# An antibody Fv against the MLL3 homolog

The starting design was an antibody Fv, modelled with its heavy chain (HC) and light chain (LC) wrapped around a cysteine-rich fragment of myeloid/lymphoid or mixed-lineage leukemia protein 3 homolog. Residues are numbered sequentially along each chain.

Target: GSSGSSGANCAVCDSPGDLLDQFFCTTCGQHYHGMCLDIAVTPLKRAGWQCPECKVCQNCKQSGEDSKMLVCDTCDKGYHTFCLQPVMKSVPTNGWKCKNCRICISGPSSG

Starting design: VH: QVQLLESGAELARPGASVKLSCKASGYINRYSNAQWVRQRPGQGLEWIGAILPVLNIKRYSQKFKGKATLTADTSSSTASMQLSSLASEDSAVYYCARSHNNRQYWGQGTSVTVSS VL: DIQMTQSPSSLSASLGGKVTITCKANQDVKKYVAWYQHKPGKGPRLLIYYASTLLSGISSRFSGSGSGRDYSFSISNLEPEDAATYYCLQKGYTADTFGGGTKLEIK

The two are predicted to dock like this:
Amino acid sequence: GSSGSSGANCAVCDSPGDLLDQFFCTTCGQHYHGMCLDIAVTPLKRAGWQCPECKVCQNCKQSGEDSKMLVCDTCDKGYHTFCLQPVMKSVPTNGWKCKNCRICISGPSSG
Amino acid sequence: QVQLLESGAELARPGASVKLSCKASGYINRYSNAQWVRQRPGQGLEWIGAILPVLNIKRYSQKFKGKATLTADTSSSTASMQLSSLASEDSAVYYCARSHNNRQYWGQGTSVTVSS
Amino acid sequence: DIQMTQSPSSLSASLGGKVTITCKANQDVKKYVAWYQHKPGKGPRLLIYYASTLLSGISSRFSGSGSGRDYSFSISNLEPEDAATYYCLQKGYTADTFGGGTKLEIK
Repeated sequence: GSSGSSGANCAVCDSPGDLLDQFFCTTCGQHYHGMCLDIAVTPLKRAGWQCPECKVCQNCKQSGEDSKMLVCDTCDKGYHTFCLQPVMKSVPTNGWKCKNCRICISGPSSG
Repeated sequence: QVQLLESGAELARPGASVKLSCKASGYINRYSNAQWVRQRPGQGLEWIGAILPVLNIKRYSQKFKGKATLTADTSSSTASMQLSSLASEDSAVYYCARSHNNRQYWGQGTSVTVSS
Repeated sequence: DIQMTQSPSSLSASLGGKVTITCKANQDVKKYVAWYQHKPGKGPRLLIYYASTLLSGISSRFSGSGSGRDYSFSISNLEPEDAATYYCLQKGYTADTFGGGTKLEIK
């Protein structure tokens, strides 16, 4: 069998899979199918990805306070509500994008 | 050698609840999931559900949603399943397993008997 | 949940022989199929995962193949300890599903 695919099972379902269908946590080394986490896999999200256990706030670099950690729909990076400018007092119910991913592109020159 | 220590046999009345537990006796990778399977008399294996304790991610067979509730402690080697609203068809042998990267440890089974 | 139709439900074979068991899914399951052995009084035992990958430490007499919806499992050079019930298991993102099982008796 393929020893490469057998050494990279998703921790949720314990099944291997195509790397394009998986995230790899750069902190703990675990693999997760995006579908097992209900997270669409995109190249932007996969870059330097951290799993929910290892994810830290991009502003304070601390984990914890998970109920106050927002995760950007576009890049999957975490931000504590109390670390945002302005501070958010409640967690959005319909998704959220960080300021870096909310930047409106007003013409063809955006990247 | 890891062994899974299962809770003892259960005798229950219809409508009651029972909680089955499954504890590893040695080292279990922190990222191991825990899964539950049953076998009714004269029937094949049925997959009930699984939990990844470190992320508290749960998967359930559609048949067992509302019947089974899976829990586990990230600091503990113990996984648990509560079965609610028991009926005669829930009489079975229940198996638990811990699994990570295809290294699996299975319990020997816990009998649940539901009788009036 | 995906449905898995396993056949035959039982079979009997001679020592040294070969048997083949099949499972058919009701949709493409992309090789996320495992095969288990189950003996009375013991927990199930994983033999093969990802359709054809033999678990380390399992005899090469066991093999699996298939893709899409159609999967096969074979045991060659049958030994007395191969008497057991065998199951396919489809592994899904939200739930797994066992086939109905095949009871193998060795004459």

The site was centred on the target loop from N9 to G17, which CDR-H3 held through hydrogen bonds to N9 and D14. On one side, CDR-H2 covered target A11, V12, Y32 and P52, and HC R30 formed a salt bridge with target E53. On the other, LC tyrosines lay against target S15 to G17, H33, M35 and C36.

The structures and effects are all computational, with each mutant judged against the running best by its predicted interface and never by an assay.

## CDR-H2 and the light-chain face

HC L52N with LC Y49W/K91F gave a large predicted loss. HC L52 had covered target A11 and V12, LC Y49 had rested on target P16, and LC K91 had hydrogen-bonded to the target C13 backbone. The mutant could not be placed reliably. It put a polar amide on a nonpolar patch, enlarged a ring and removed a donor, any of which might have mattered.

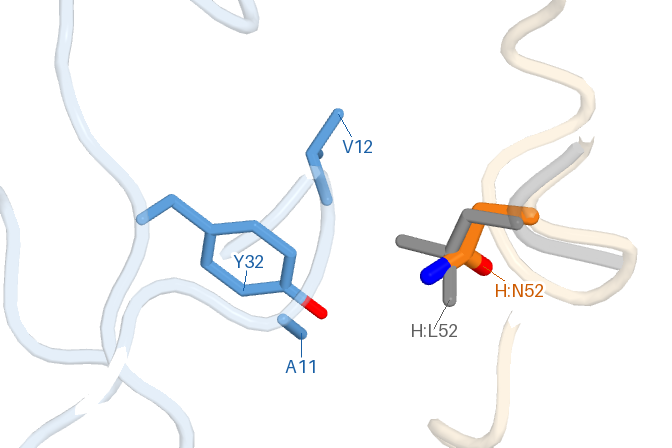
HC L52N overlaid on the earlier pose near target A11, V12 and Y32, with the old side chain gray, the new one orange and the target blue. Dashes in these pictures mark polar contacts in a single prediction; the text counts only contacts that most of the models share.

LC Y32F was predicted to bind much more weakly. The tyrosine had touched target S15 and G17 and hydrogen-bonded to the target P16 backbone, whereas the mutant had no dependable pose. Phenylalanine lacks only the hydroxyl, so that polar group was probably important.

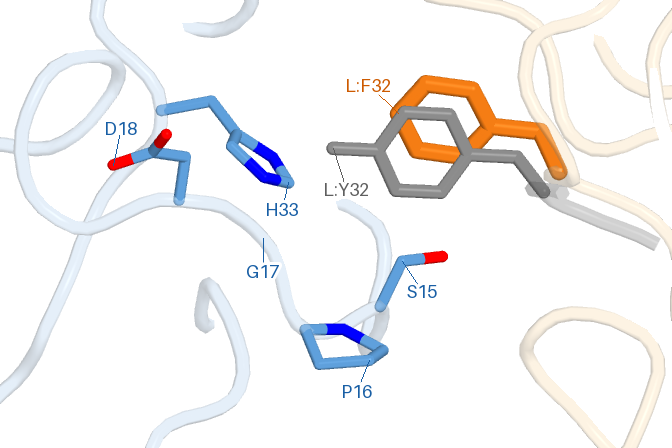
LC Y32F overlaid on the earlier pose, with target S15 to D18 and H33.

For HC L52V, the predicted effect was strongly negative, and the binding mode became uncertain. Valine is hydrophobic but shorter than leucine and branched nearer the backbone, so it may have failed to reach target A11 and V12.

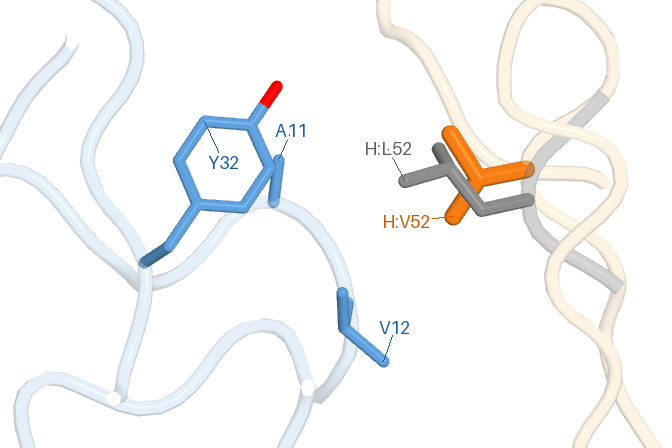
HC L52V beside target A11, V12 and Y32.

## CDR-H1 and the edges of the site

HC N29Y/S32D/R103K was far less likely to bind, by the model. None of the original residues had touched the target consistently, so direct contacts did not explain why the pose became unreliable. An indirect effect on the shapes of CDR-H1 or CDR-H3 was possible.

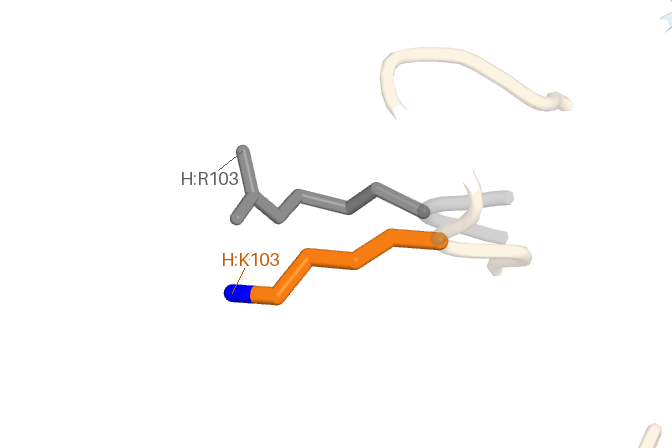
HC R103K overlaid on the earlier pose, with no target residue close enough to draw.

HC Y31H with LC K31E/Y93W was predicted to bind more tightly, and became the running best. HC H31 kept the tyrosine's contacts with target C28 and Q30, and LC W93 likewise stayed against target H33, M35 and C36. LC position 31 had no lasting contact before or after, while nearby LC Y50 gained one with target G17. The broader tryptophan ring may have covered its patch better, but no single change could be credited.

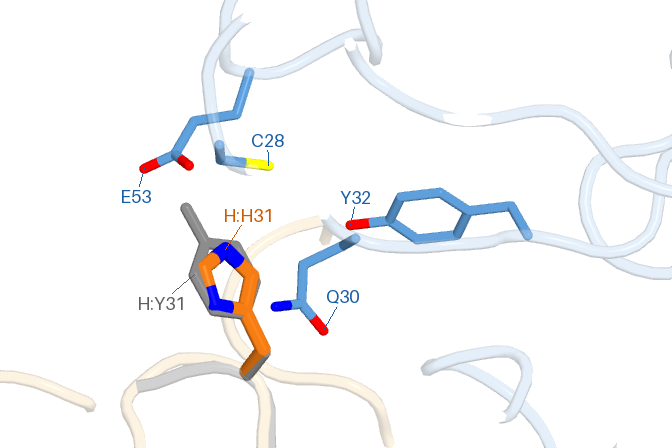
HC Y31H among target C28, Q30, Y32 and E53.

## Around the central target loop

HC N33R/N102G with LC Y32F was predicted to be very harmful. HC N33 had hydrogen-bonded to the target V12 backbone, and HC N102 to target N9 and, through its own backbone, D14. In the running best, LC Y32 touched target S15 and G17 and hydrogen-bonded to target H33. No trustworthy pose remained, plausibly because so many polar contacts were disturbed. LC Y32F had already been a large predicted loss alone.

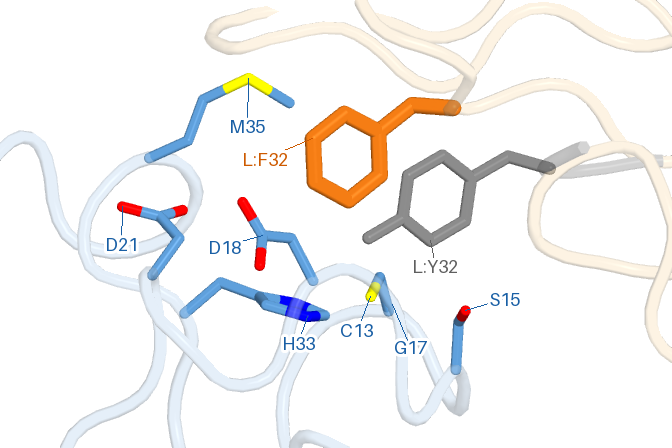
LC Y32F with target residues including S15, G17 and H33.

A large predicted loss followed HC S99N with LC Y49M/W93G. HC S99 had hydrogen-bonded to target D14, LC Y49 had met target P16, and LC W93 had covered target H33, M35 and C36. The model could not settle on a placement. Glycine removed the whole tryptophan side chain, an obvious suspect, though the other changes may have contributed.

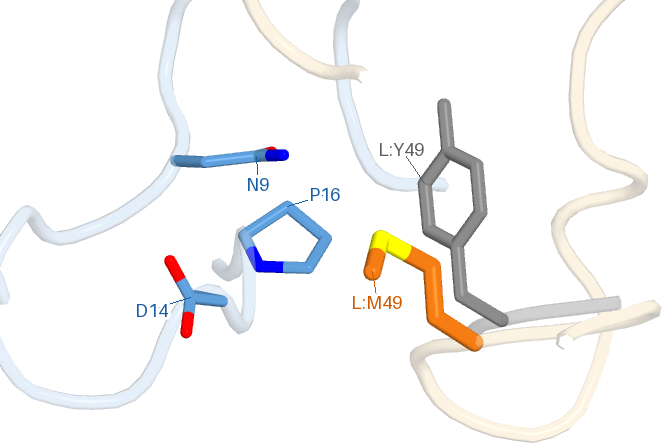
LC Y49M near target N9, D14 and P16.

The model made HC L52K much less likely to bind and found no convincing pose. Leucine had offered a nonpolar surface to target A11 and V12. Lysine probably brought a charge into a place that could not compensate for its lost water.

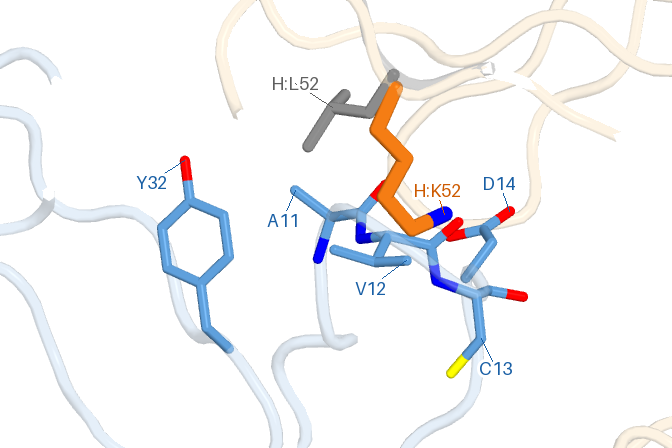
HC L52K overlaid on the earlier pose, with target A11 to D14 and Y32.

HC N33G had a strongly negative predicted effect, leaving the pose in doubt. Glycine has no amide side chain to hydrogen-bond to the target V12 backbone, and it may also have loosened CDR-H1.

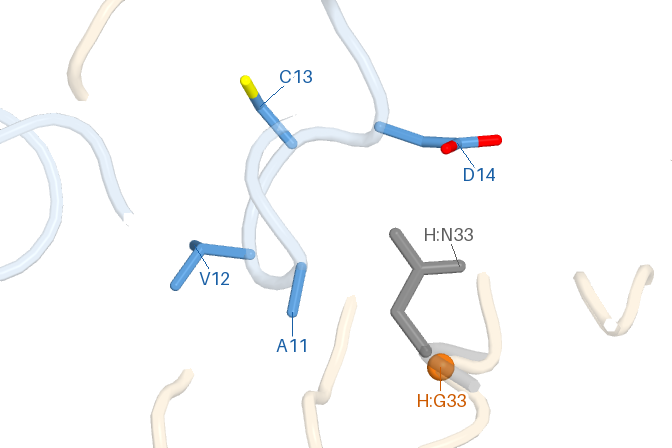
HC N33G overlaid on the earlier pose, with target A11 to D14.

With HC L55M/N101R and LC Y32T, predicted binding was much weaker. HC L55 had lain against target Y32, P52 and E53, HC N101 had hydrogen-bonded to target N9 and D14, and LC Y32 had reached target H33. The new arrangement was unresolved. Threonine keeps a hydroxyl but lacks tyrosine's reach, and arginine may have crowded CDR-H3, but their effects could not be separated.

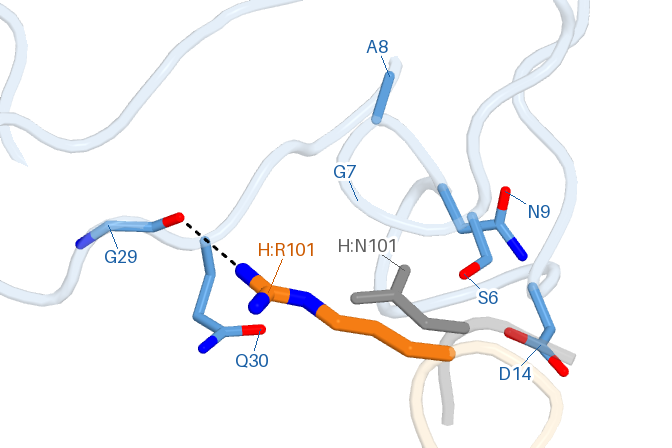
HC N101R with target residues including N9, D14 and Q30.

## The heavy-chain flank and its neighbours

HC H31E/N33V/L55V was predicted to do substantial harm, and no reliable complex emerged. HC H31 had touched target C28 and Q30, HC N33 had bonded to the target V12 backbone, and HC L55 had covered target Y32, P52 and E53. The valines removed an amide and shortened a hydrophobic side chain, while the glutamate may have been repelled by target E53.

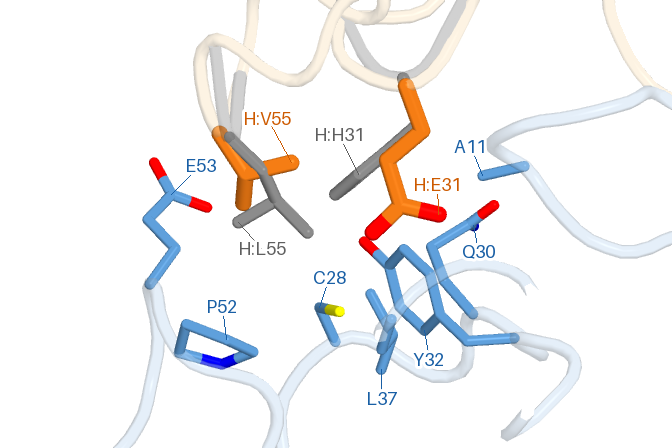
HC H31E/L55V overlaid on the earlier pose, with target residues including C28, Q30, Y32, P52 and E53.

HC R59P brought a large predicted loss. Arginine had rested against target C13, and with proline the placement became uncertain. The long side chain may have helped support this edge, and proline could also have strained the local backbone.

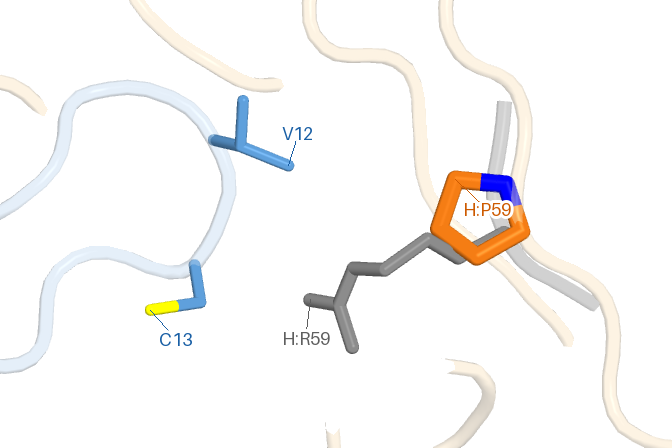
HC R59P overlaid on the earlier pose near target V12 and C13.

By the model, HC L52W with LC Y32N/K91Y was far less likely to bind. The changes replaced the leucine over target A11 and V12, the tyrosine bonded to target H33 and the lysine bonded to the target C13 backbone. With no credible pose and no single-change comparison, it was unclear whether added bulk or lost hydrogen bonds mattered more.

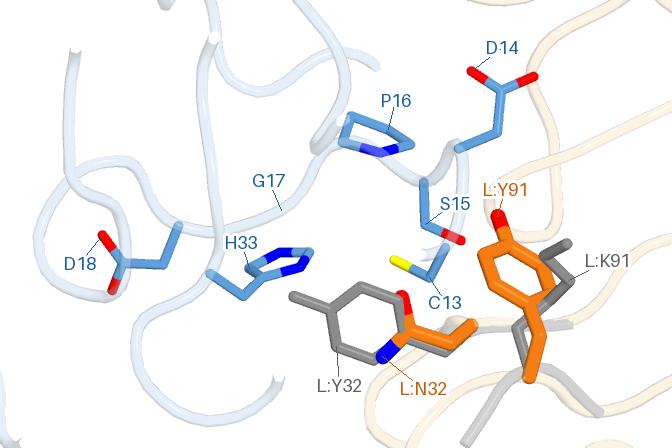
LC Y32N/K91Y overlaid on the earlier pose, with target C13 to D18 and H33.

## CDR-H3 and CDR-H2

HC N101Y was predicted to bind much more weakly. Asparagine had hydrogen-bonded to the target N9 backbone and, through its own backbone, to target D14. Tyrosine lay against N9 and made a backbone hydrogen bond to it, but both HC 101 and HC N102 lost their backbone bonds to D14. HC R59 also left target C13, and LC W93 left target H33. LC Y32 gained a bond to the target D18 backbone, which apparently did not compensate. The ring probably pushed CDR-H3 away from the aspartate.

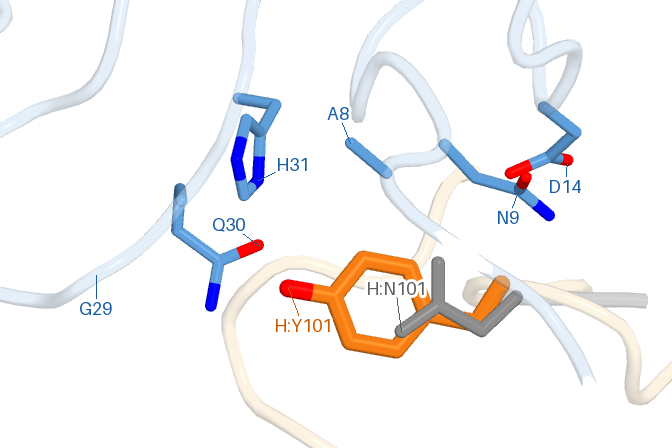
HC N101Y with target residues including N9, D14 and Q30.

The predicted effect of HC R59V was strongly negative, with no well-defined pose in place of the one where arginine met target C13. Valine keeps the backbone NH that proline lacks, so proline's rigidity could not explain both results. Losing arginine's length or charge was a more likely common cause.

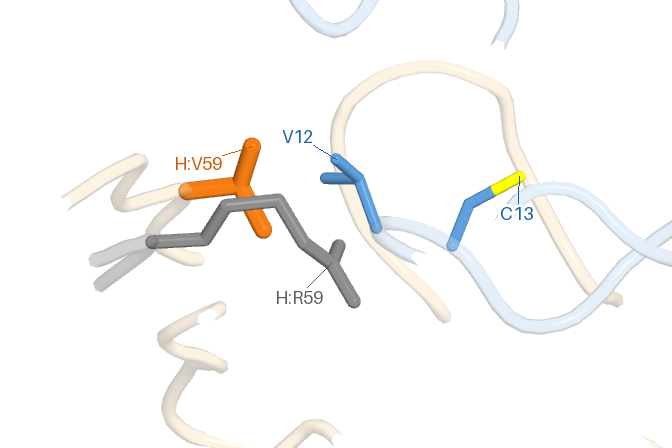
HC R59V beside target V12 and C13.

HC L52Y gave a predicted gain and became the running best. Tyrosine kept leucine's contacts with target A11 and V12, and also reached target Y32, touching it and forming a hydrogen bond. A nonpolar ring with a polar tip apparently suited this patch better than the short valine or charged lysine. The gain came although HC H31 lost target C28, HC N101 lost its bond to the target N9 backbone, and HC R59 lost target C13. That last contact was therefore unlikely to explain the earlier sensitivity of HC R59 by itself.

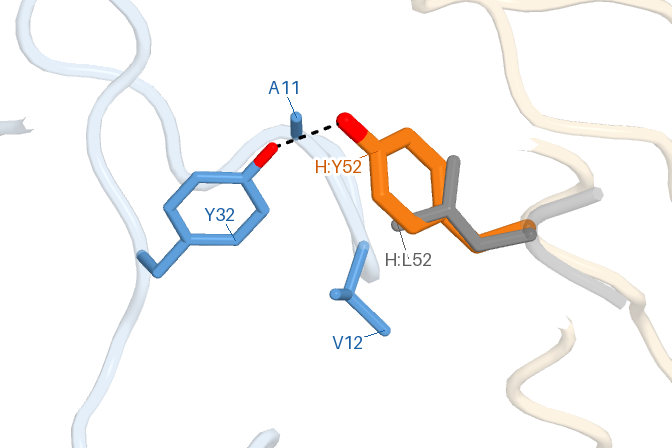
HC L52Y beside target A11, V12 and Y32.

## CDR-H3 and the light-chain aromatics

HC H100Y/N101R with LC W93E was predicted to be severely harmful. HC H100 had only grazed target D14 and Q30, the HC N101 backbone had bonded to D14, and LC W93 had covered target H33, M35 and C36. The mutant could not be positioned with confidence. Crowding in CDR-H3 and a carboxylate facing methionine and cysteine were both plausible causes.

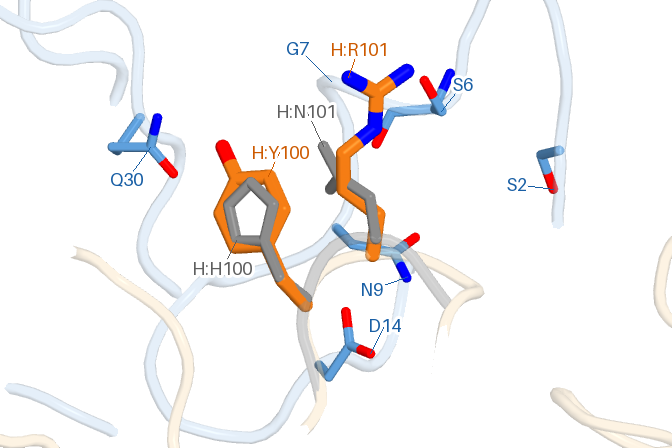
HC H100Y/N101R overlaid on the earlier pose, with target residues including N9, D14 and Q30.

LC Y50N was a large predicted loss. Tyrosine had spanned target P16 and G17, whereas asparagine touched only P16. LC Y49 also came away from P16, and LC Y32 lost its contact and hydrogen bond with target H33 while gaining a bond to the target D18 backbone. The LC tyrosines seemed to work as a group, with the ring at position 50 supporting its neighbours.

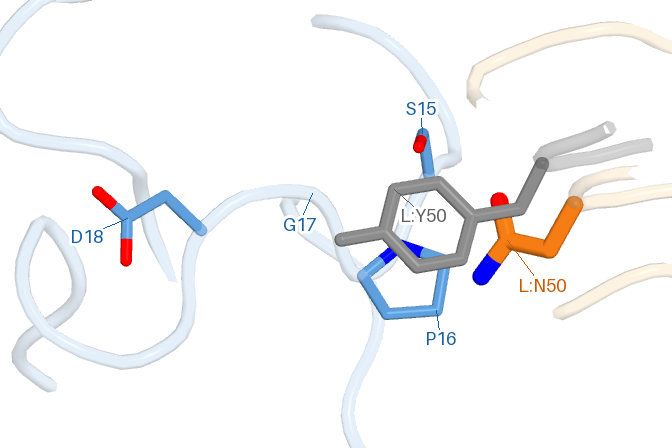
LC Y50N beside target S15 to D18.

## What the target asks of a binder

The best design overall carried HC Y31H/L52Y and LC K31E/Y93W. It was predicted to bind more tightly than the start, with moderate confidence in its interface.

Final design: VH: QVQLLESGAELARPGASVKLSCKASGYINRHSNAQWVRQRPGQGLEWIGAIYPVLNIKRYSQKFKGKATLTADTSSSTASMQLSSLASEDSAVYYCARSHNNRQYWGQGTSVTVSS VL: DIQMTQSPSSLSASLGGKVTITCKANQDVKEYVAWYQHKPGKGPRLLIYYASTLLSGISSRFSGSGSGRDYSFSISNLEPEDAATYYCLQKGWTADTFGGGTKLEIK

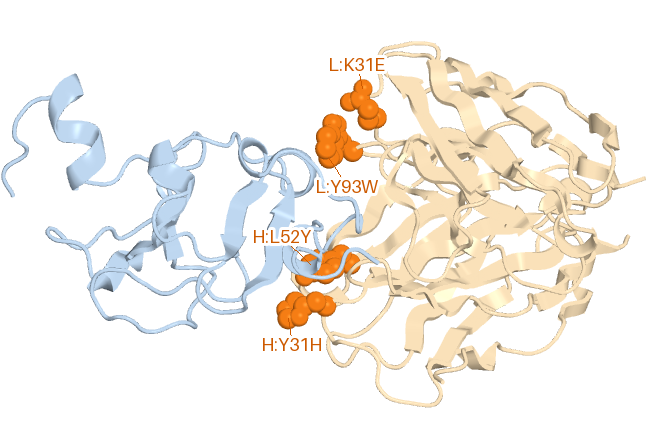
The final complex, with the target pale blue, the binder pale orange and the side chains that differ from the start as orange spheres.

The predictions favor a compact polar centre. HC S99, N101 and N102 held target D14, while HC N33 and LC K91 hydrogen-bonded to the target backbone at V12 and C13. Of these, HC N33 and N101 had the support of single changes.

Around that centre, the predictions favor aromatic side chains: tyrosine at HC 52 for target A11, V12 and Y32, tyrosine with its hydroxyl at LC 32, and tyrosine at LC 50 over target P16 and G17. Tryptophan at LC 93 and histidine at HC 31 were compatible with a predicted gain but were never tested alone. HC R30 and L55 remained in contact at target E53, and arginine was preferred at HC 59, although the final contacts did not show why.

The predictions argue against valine or lysine at HC 52, glycine at HC 33, proline or valine at HC 59, a bulky ring at HC 101, and trimming the tyrosines at LC 32 and 50. Even residues away from the target could not be assumed free to change.